# Side-chain recognition between a minibinder and a GNAT acetyltransferase

The target was a GNAT-family acetyltransferase from *Erysipelothrix*.

Target sequence: MIRLATPDDLEAIRLIASITWKEAYKDLIPLDIINRFIEDAYSPTVLERRIETTKFMVAVQDDYIVGFANYEIRDNDLYIVALYVLPTHQRAGVGSELLSFIEASVPDTINQAYVDVENGNVSAETFYKKYGFVQKICIPDTLYGYPLKTLRMVYEVKR

Starting minibinder sequence: MKFKIDDFDVEIIEADESALITLTEGDRVKGYLLFWRNKDGSFKIIGKGNKDPSEEARKALEKAVEILKQQ

Predicted starting complex, target first:
């Protein structure tokens, strides 16, 4: 079941983000950089603001949160800001359910969706390609000064 | 960390203040436990599931928790 997030969900969201980032990036990004990102983006104070200021949703199975996503509308485009699912549930269609819920939630005037993925995150690239995203551009980027590449992928929203 | 308990493959993924214990048999998830580790050593369950209600799966998950506590 997909629903909008509430403040009671903050602990689960932070833990899912921490686990999934560590698993996705343990061989790509230094652990101290991963930890700084989680503290900066998923601290309780920051998460409360993100839930208030963006569209944030959670996936629930057996009364527990197993994944989450949030999105924004930027210049009439849909931006998937975050989408993470516990490793235990990545084969159960939860990510696709989150994306489908987002597509149903946006205005009919939205025709394109974008997501940014750190280059080398093969699991995320595979997931988005399978859903219908295609690579648009891959550019140099940094995270707290650590060099990386950002892959932007695009999906034409079906109407 | 990866190891076996009986016929189950066990994976423990640790982040700064949290852990995920996953129990699998083949490519099927049989159970999991997601919890917060407080600084005083106590645990708070944030998520759990048991897709195999067998006594063997329950005992394996409990044993995995004990192994983690010994660290």
């Amino acid at each position: 079941m997909i629903r909008l997030a509430t403040p009671d969900d903050l602990e689960a969201i932070r833990l899912i983000a921490s686990i999934t980032w560590k698993e996705a990036y343990k061989d790509l990004i230094p652990l101290d950089i991963i930890n700084r990102f989680i503290e900066d983006a998923y601290s309780p104070t920051v998460l409360e603001r993100r839930i208030e200021t963006t569209k944030f949703m959670v996936a629930v199975q057996d009364d527990y949160i197993v994944g989450f996503a949030n999105y924004e509308i930027r210049d009439n485009d849909l931006y998937i800001v975050a989408l993470y699912v516990l490793p235990t549930h990545q084969r159960a269609g939860v990510g696709s359910e989150l994306l489908s819920f987002i597509e149903a939630s946006v205005p009919d005037t939205i025709n394109q969706a974008y997501v940014d993925v750190e280059n080398g995150n093969v699991s995320a690239e595979t997931f988005y390609k399978k859903y219908g995203f295609v690579q648009k551009i891959c550019i140099p980027d940094t995270l707290y000064g650590y060099p990386l590449k950002t892959l932007r992928m695009v999906y034409e929203v079906k109407r | 960390m990866k190891f076996k308990i009986d016929d189950f493959d066990v994976e423990i993924i640790e982040a700064d203040e949290s852990a995920l214990i996953t129990l699998t048999e083949g490519d099927r998830v049989k159970g999991y436990l997601l919890f917060w580790r407080n600084k005083d050593g106590s645990f708070k369950i944030i998520g759990k599931g048991n897709k195999d209600p067998s006594e063997e799966a329950r005992k394996a998950l409990e044993k995995a928790v004990e192994i983690l506590k010994q660290q």

All structures and outcomes here come from computation rather than measurement.

## 1. D27→Y

The D27→Y variant was predicted to engage the target less well than its parent, the starting sequence. The mutation replaced a loop carboxylate with an aromatic ring. Neither binder could be placed reliably on the target, so no contact explained the loss.

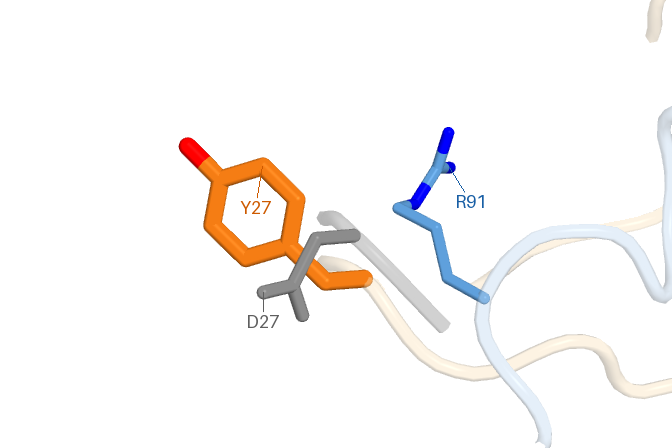
Binder mutation D27→Y with target R91, showing the old side chain in gray, the new in orange and the target residue in blue. Each close-up shows one of several predicted models, with close polar atoms joined by dashes; the text counts only contacts that most of the models share.

## 2. K48→Q

K48→Q, when placed in the parent sequence, left predicted binding about where it was. This fifth-strand position lost its charge but stayed polar. The binding geometry was uncertain in both cases, and lysine was retained.

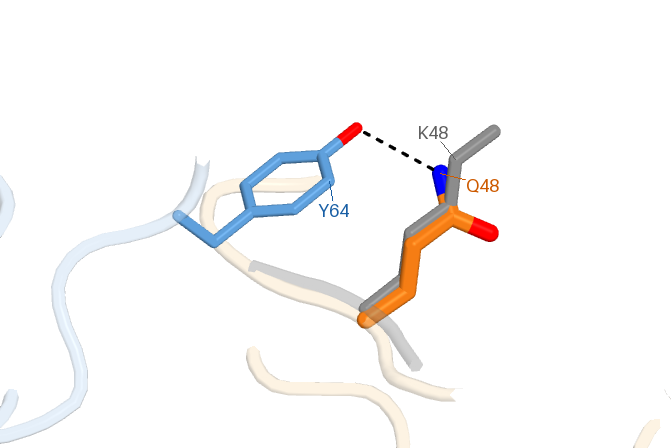
Binder mutation K48→Q with target Y64.

## 3. L34→W

Compared with the parent sequence, the binder carrying L34→W showed a loss of computed affinity. A bulky indole replaced an aliphatic side chain on the fourth strand, but without a dependable model of either complex, the cause remained open.

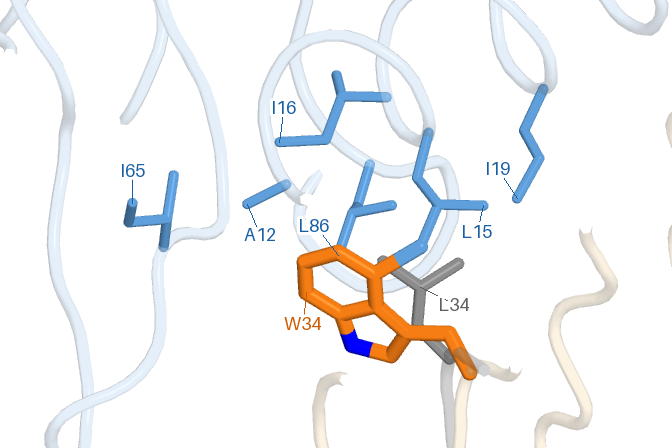
Binder mutation L34→W with target residues including L15, I19 and L86.

## 4. A15→Q

With A15→Q, the binder was expected to bind worse. A methyl group on the second strand became a longer, polar side chain. Again, neither complex was defined well enough to interpret.

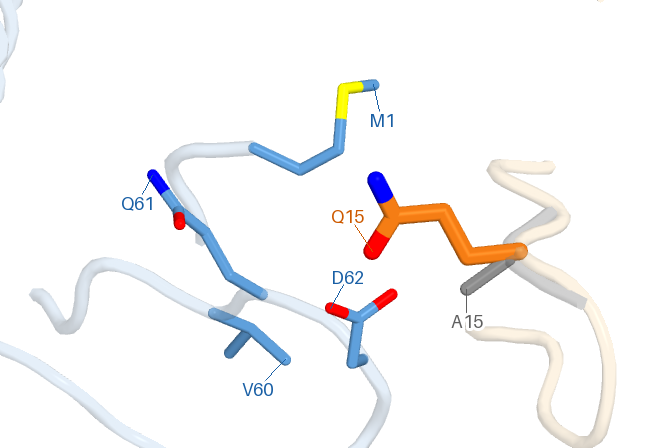
A15→Q with target M1, V60, Q61 and D62, the old binder overlaid on the new pose.

## 5. Y32→T

Modelled engagement faded in the Y32→T variant. Threonine generally suits a β-strand, but here it displaced a broad aromatic surface on the fourth strand. No trustworthy contacts were available, and the starting sequence remained the parent.

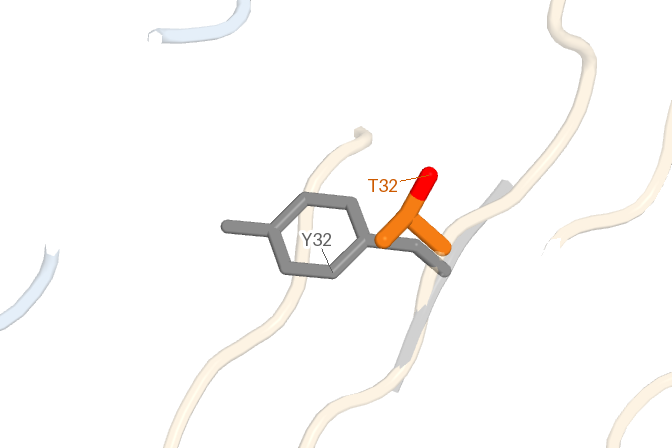
Y32→T, the old binder overlaid on the new pose, with no target residue near enough to draw.

## 6. W36→R

Introducing W36→R shifted predicted binding strongly in the binder's favor. Whereas the parent had no settled placement, the new fourth-strand arginine lay against target helix residues E11 and L15 and formed a salt bridge with that glutamate. Arginine probably suited this mixed patch by offering a hydrocarbon stem to the leucine and a positive tip to the carboxylate. This variant became the parent sequence.

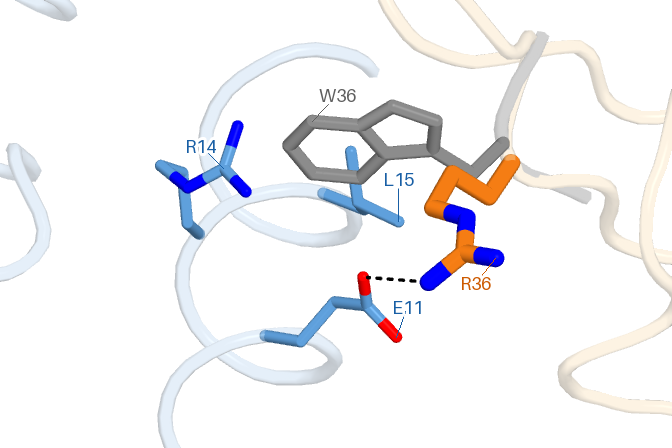
Binder mutation W36→R with target E11, R14 and L15.

## 7. L34→I

Relative to the new parent, the binder carrying L34→I showed a large loss of predicted affinity. Leucine had rested against target loop residue L86, whereas isoleucine left the complex poorly defined. The two differ only in branching, which, together with the tryptophan result, suggested that shape mattered beyond hydrophobicity alone.

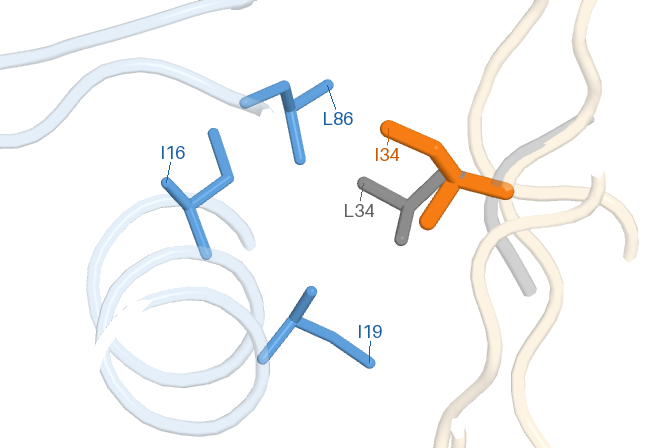
L34→I with target I16, I19 and L86, the variant overlaid on the earlier design's pose.

## 8. S18→A

Once S18→A was made, the binder was expected to bind better. Both side chains at this third-strand position met target L15 and I19. Removing a hydroxyl plausibly lowered the cost of burial against these nonpolar helix residues. The mutation was carried forward.

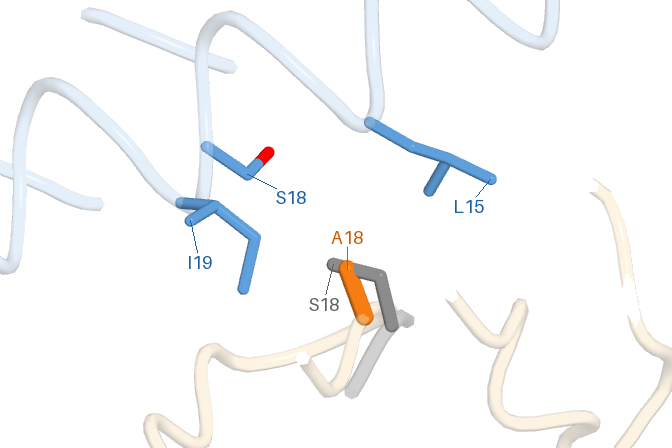
Binder mutation S18→A with target L15, S18 and I19.

## 9. A15→Y

The A15→Y variant's predicted engagement weakened. Alanine had touched target S18, while tyrosine reached target K22 and E23 and hydrogen-bonded to the latter. Binder E17 also gained a hydrogen bond to target S18.

However, binder I13 lost its packing against target I19, binder A18 parted from target L15, and the backbone hydrogen bond between binder E14 and target K22 disappeared. The ring seemed to win its contacts at the expense of the surrounding fit.

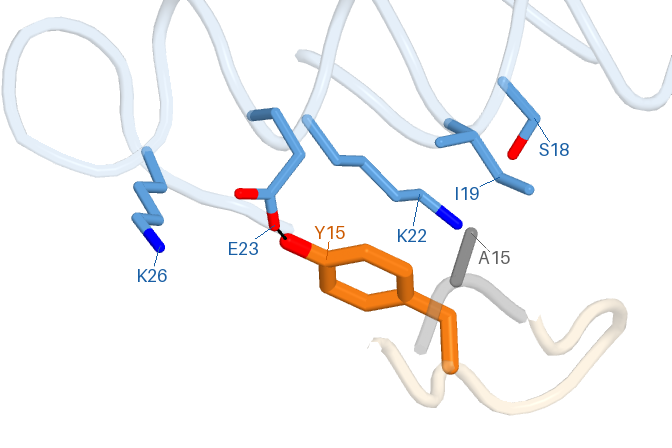
Binder mutation A15→Y with target residues including S18, K22 and E23.

## 10. F35→L

F35→L, placed in the parent sequence, shifted computed binding favorably and was kept. On the fourth strand, phenylalanine had made no persistent target contact, and leucine only grazed target L15. Elsewhere, binder A15 gained packing against target I19 and K22, and binder D16 formed a salt bridge with target R14. The benefit may have been indirect, with a smaller hydrophobic residue letting the sheet settle against the helix.

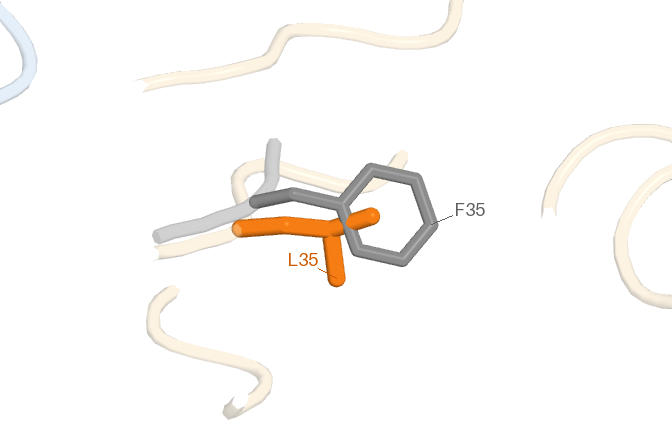
Binder mutation F35→L, with no target residue near enough to draw.

## 11. K44→R

Against the parent sequence, the K44→R binder showed essentially no change in predicted affinity. Either residue formed a salt bridge from the fifth strand to target E11, suggesting that the charge mattered more than the group bearing it. Lysine stayed.

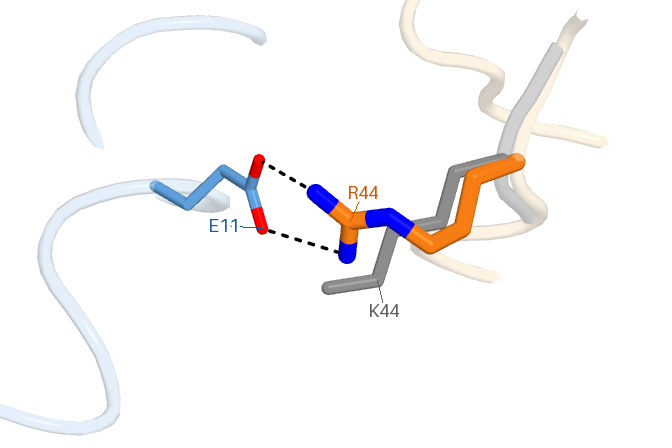
Binder mutation K44→R with target E11.

## 12. R36→A

With R36→A, the binder was predicted to bind worse. Alanine gave up the salt bridge to target E11 and scarcely reached either that residue or target L15. Binder A15 lost contact with target I19 and K22, the bridge from binder D16 to target R14 broke, and binder E17 approached the like charge of target E39. Arginine's advantage thus appeared to go beyond the removal of tryptophan's bulk.

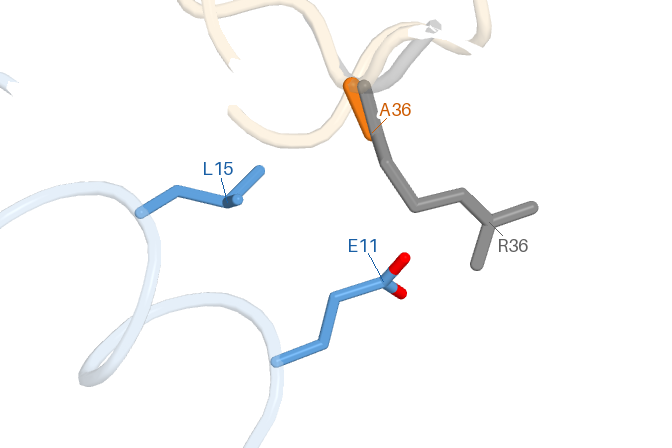
Binder mutation R36→A with target E11 and L15.

## 13. L35→K

Computed engagement fell sharply in the L35→K variant. Although leucine had only brushed target L15, lysine left the binder without a reliable placement. Side chains alternate faces along a strand, so position 35, between two interface residues, may have pointed into the binder's core, where a charge would be costly.

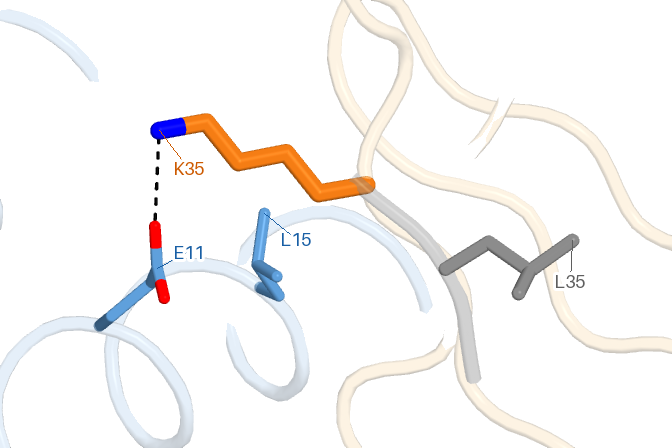
Binder mutation L35→K with target E11 and L15.

## 14. I13→H

Placing I13→H in the parent sequence shifted predicted binding unfavorably. Histidine preserved this second-strand position's packing against target I19 and E23 and added a hydrogen bond to the glutamate. Yet binder A15, D16 and L34 lost their respective interactions with target K22, R14 and L86. The new polar bond apparently could not repay the wider disruption.

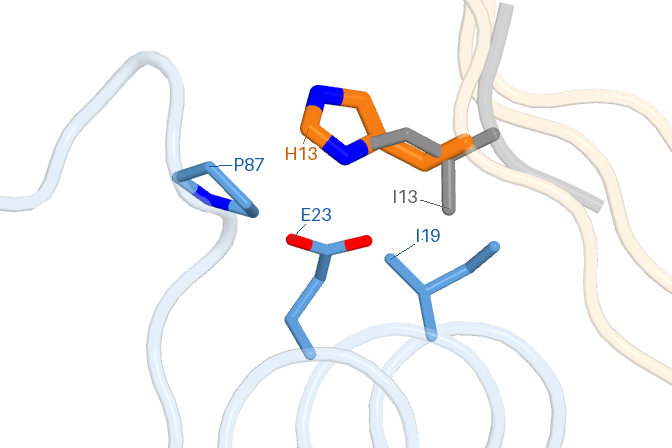
Binder mutation I13→H with target I19, E23 and P87.

## 15. A18→Y

In comparison with the parent sequence, the A18→Y binder showed a large loss of modelled affinity. Alanine had nestled against target L15 and I19. Tyrosine instead met target R14, L15 and S18, hydrogen-bonding to the arginine. Binder E17 and R36 lost their packing against target L15, as did binder L20 against target L86. The ring probably acted as a wedge where the surfaces needed to approach closely.

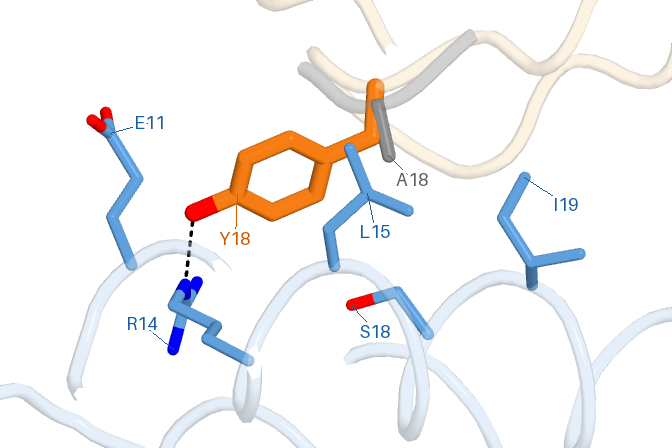
Binder mutation A18→Y with target residues including R14, L15, S18 and I19.

## 16. N50→P

With N50→P in place, the binder was expected to bind better. This loop position made only glancing contact with target D62 before and after, so the contacts did not explain the gain. Proline restricts backbone motion and may have steadied the loop. The variant became the parent sequence.

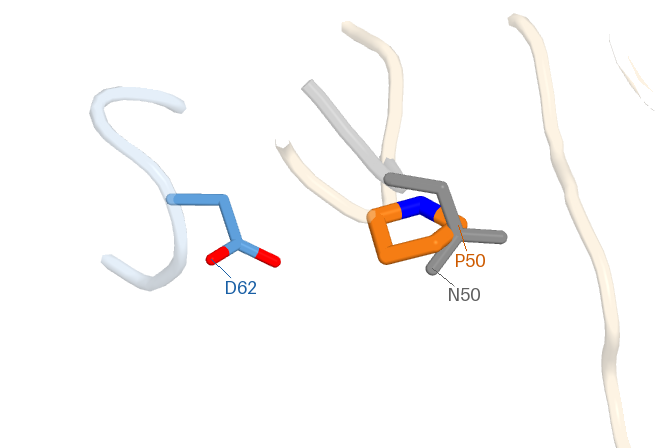
Binder mutation N50→P with target D62.

## 17. I46→V

The I46→V variant's predicted engagement held roughly steady. Both β-branched residues packed from the fifth strand against target E11, A12 and L15, and binder K44 gained packing against target E11. Isoleucine's extra carbon seemed dispensable, but the mutation was not adopted.

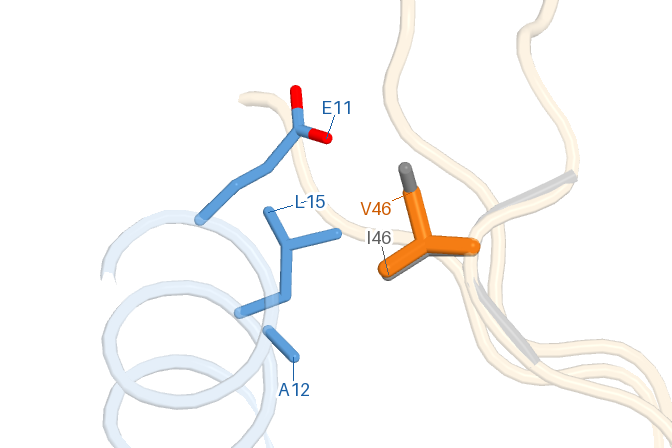
Binder mutation I46→V with target E11, A12 and L15.

## 18. T22→N

T22→N left computed binding near that of the parent sequence. Either small polar residue on the third strand lay against target loop residue T88, suggesting some tolerance of shape. Threonine was retained.

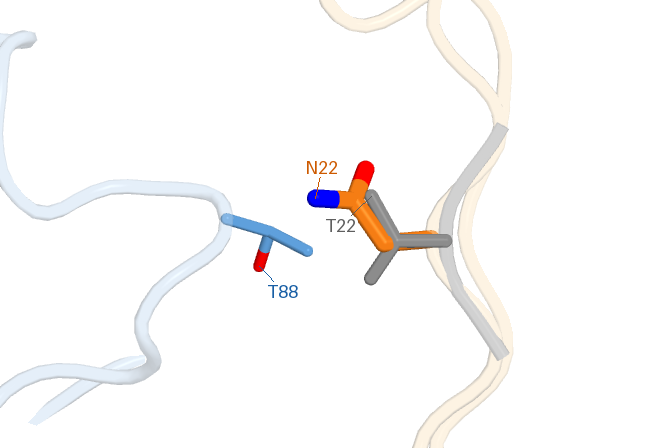
Binder mutation T22→N with target T88.

## 19. A15→L

Compared with the parent sequence, the binder carrying A15→L lost predicted affinity. Leucine touched target S18, I19 and K22 as alanine had, but binder D16 lost its salt bridge to target R14, and binder A18 its contact with target I19. With glutamine and tyrosine also disfavored here, excess size was the likeliest common cause.

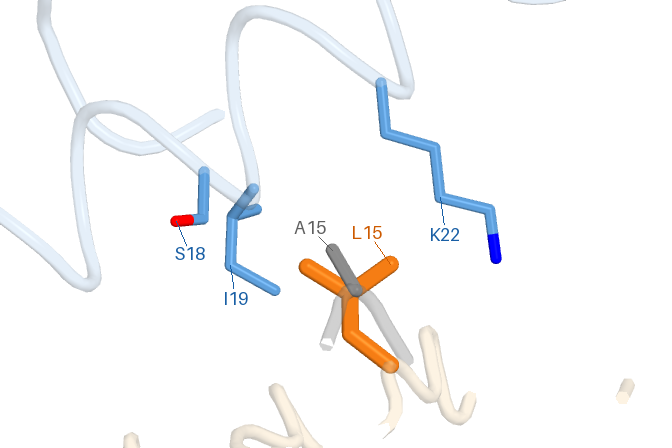
Binder mutation A15→L with target S18, I19 and K22.

## What the predictions favor

The highest-ranked design carried W36→R, S18→A, F35→L and N50→P. It had a confidently modelled interface and was predicted to bind far better than the starting sequence.

Final sequence: MKFKIDDFDVEIIEADEAALITLTEGDRVKGYLLLRRNKDGSFKIIGKGPKDPSEEARKALEKAVEILKQQ

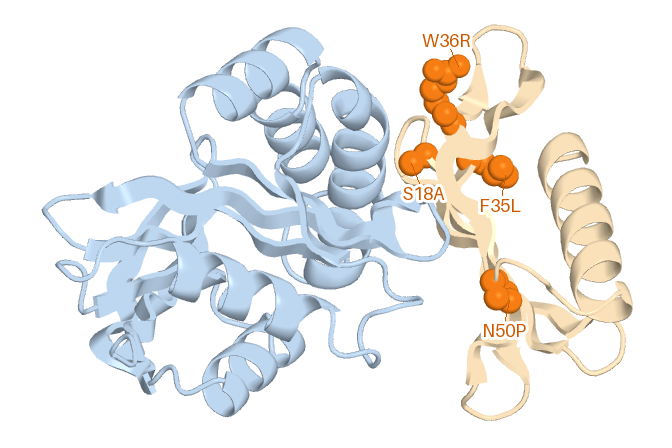
The final complex, with the target in pale blue, the binder in pale orange and side chains that differ from the start as orange spheres.

The predictions favor a β-sheet that fits closely over the target's nonpolar L15, I19 and L86. On the binder, this calls for alanine at 15 and 18, isoleucine at 13, leucine at 34, and isoleucine or valine at 46. Binder L20, T22, V29 and Y32 extend the modelled contact along the target's L86–H89 loop, with asparagine also tolerated at 22.

Complementary charges border this patch. Binder R36, supported by lysine or arginine at 44, pairs with target E11, while binder D16 and E17 pair with target R14. Away from the main contacts, the models prefer leucine at binder position 35 and proline at 50.

The predictions disfavor larger side chains at binder positions 15 and 18, histidine at 13, isoleucine or tryptophan at 34, lysine at 35 and the loss of arginine at 36. They also caution against gaining a hydrogen bond at the price of the packing around it.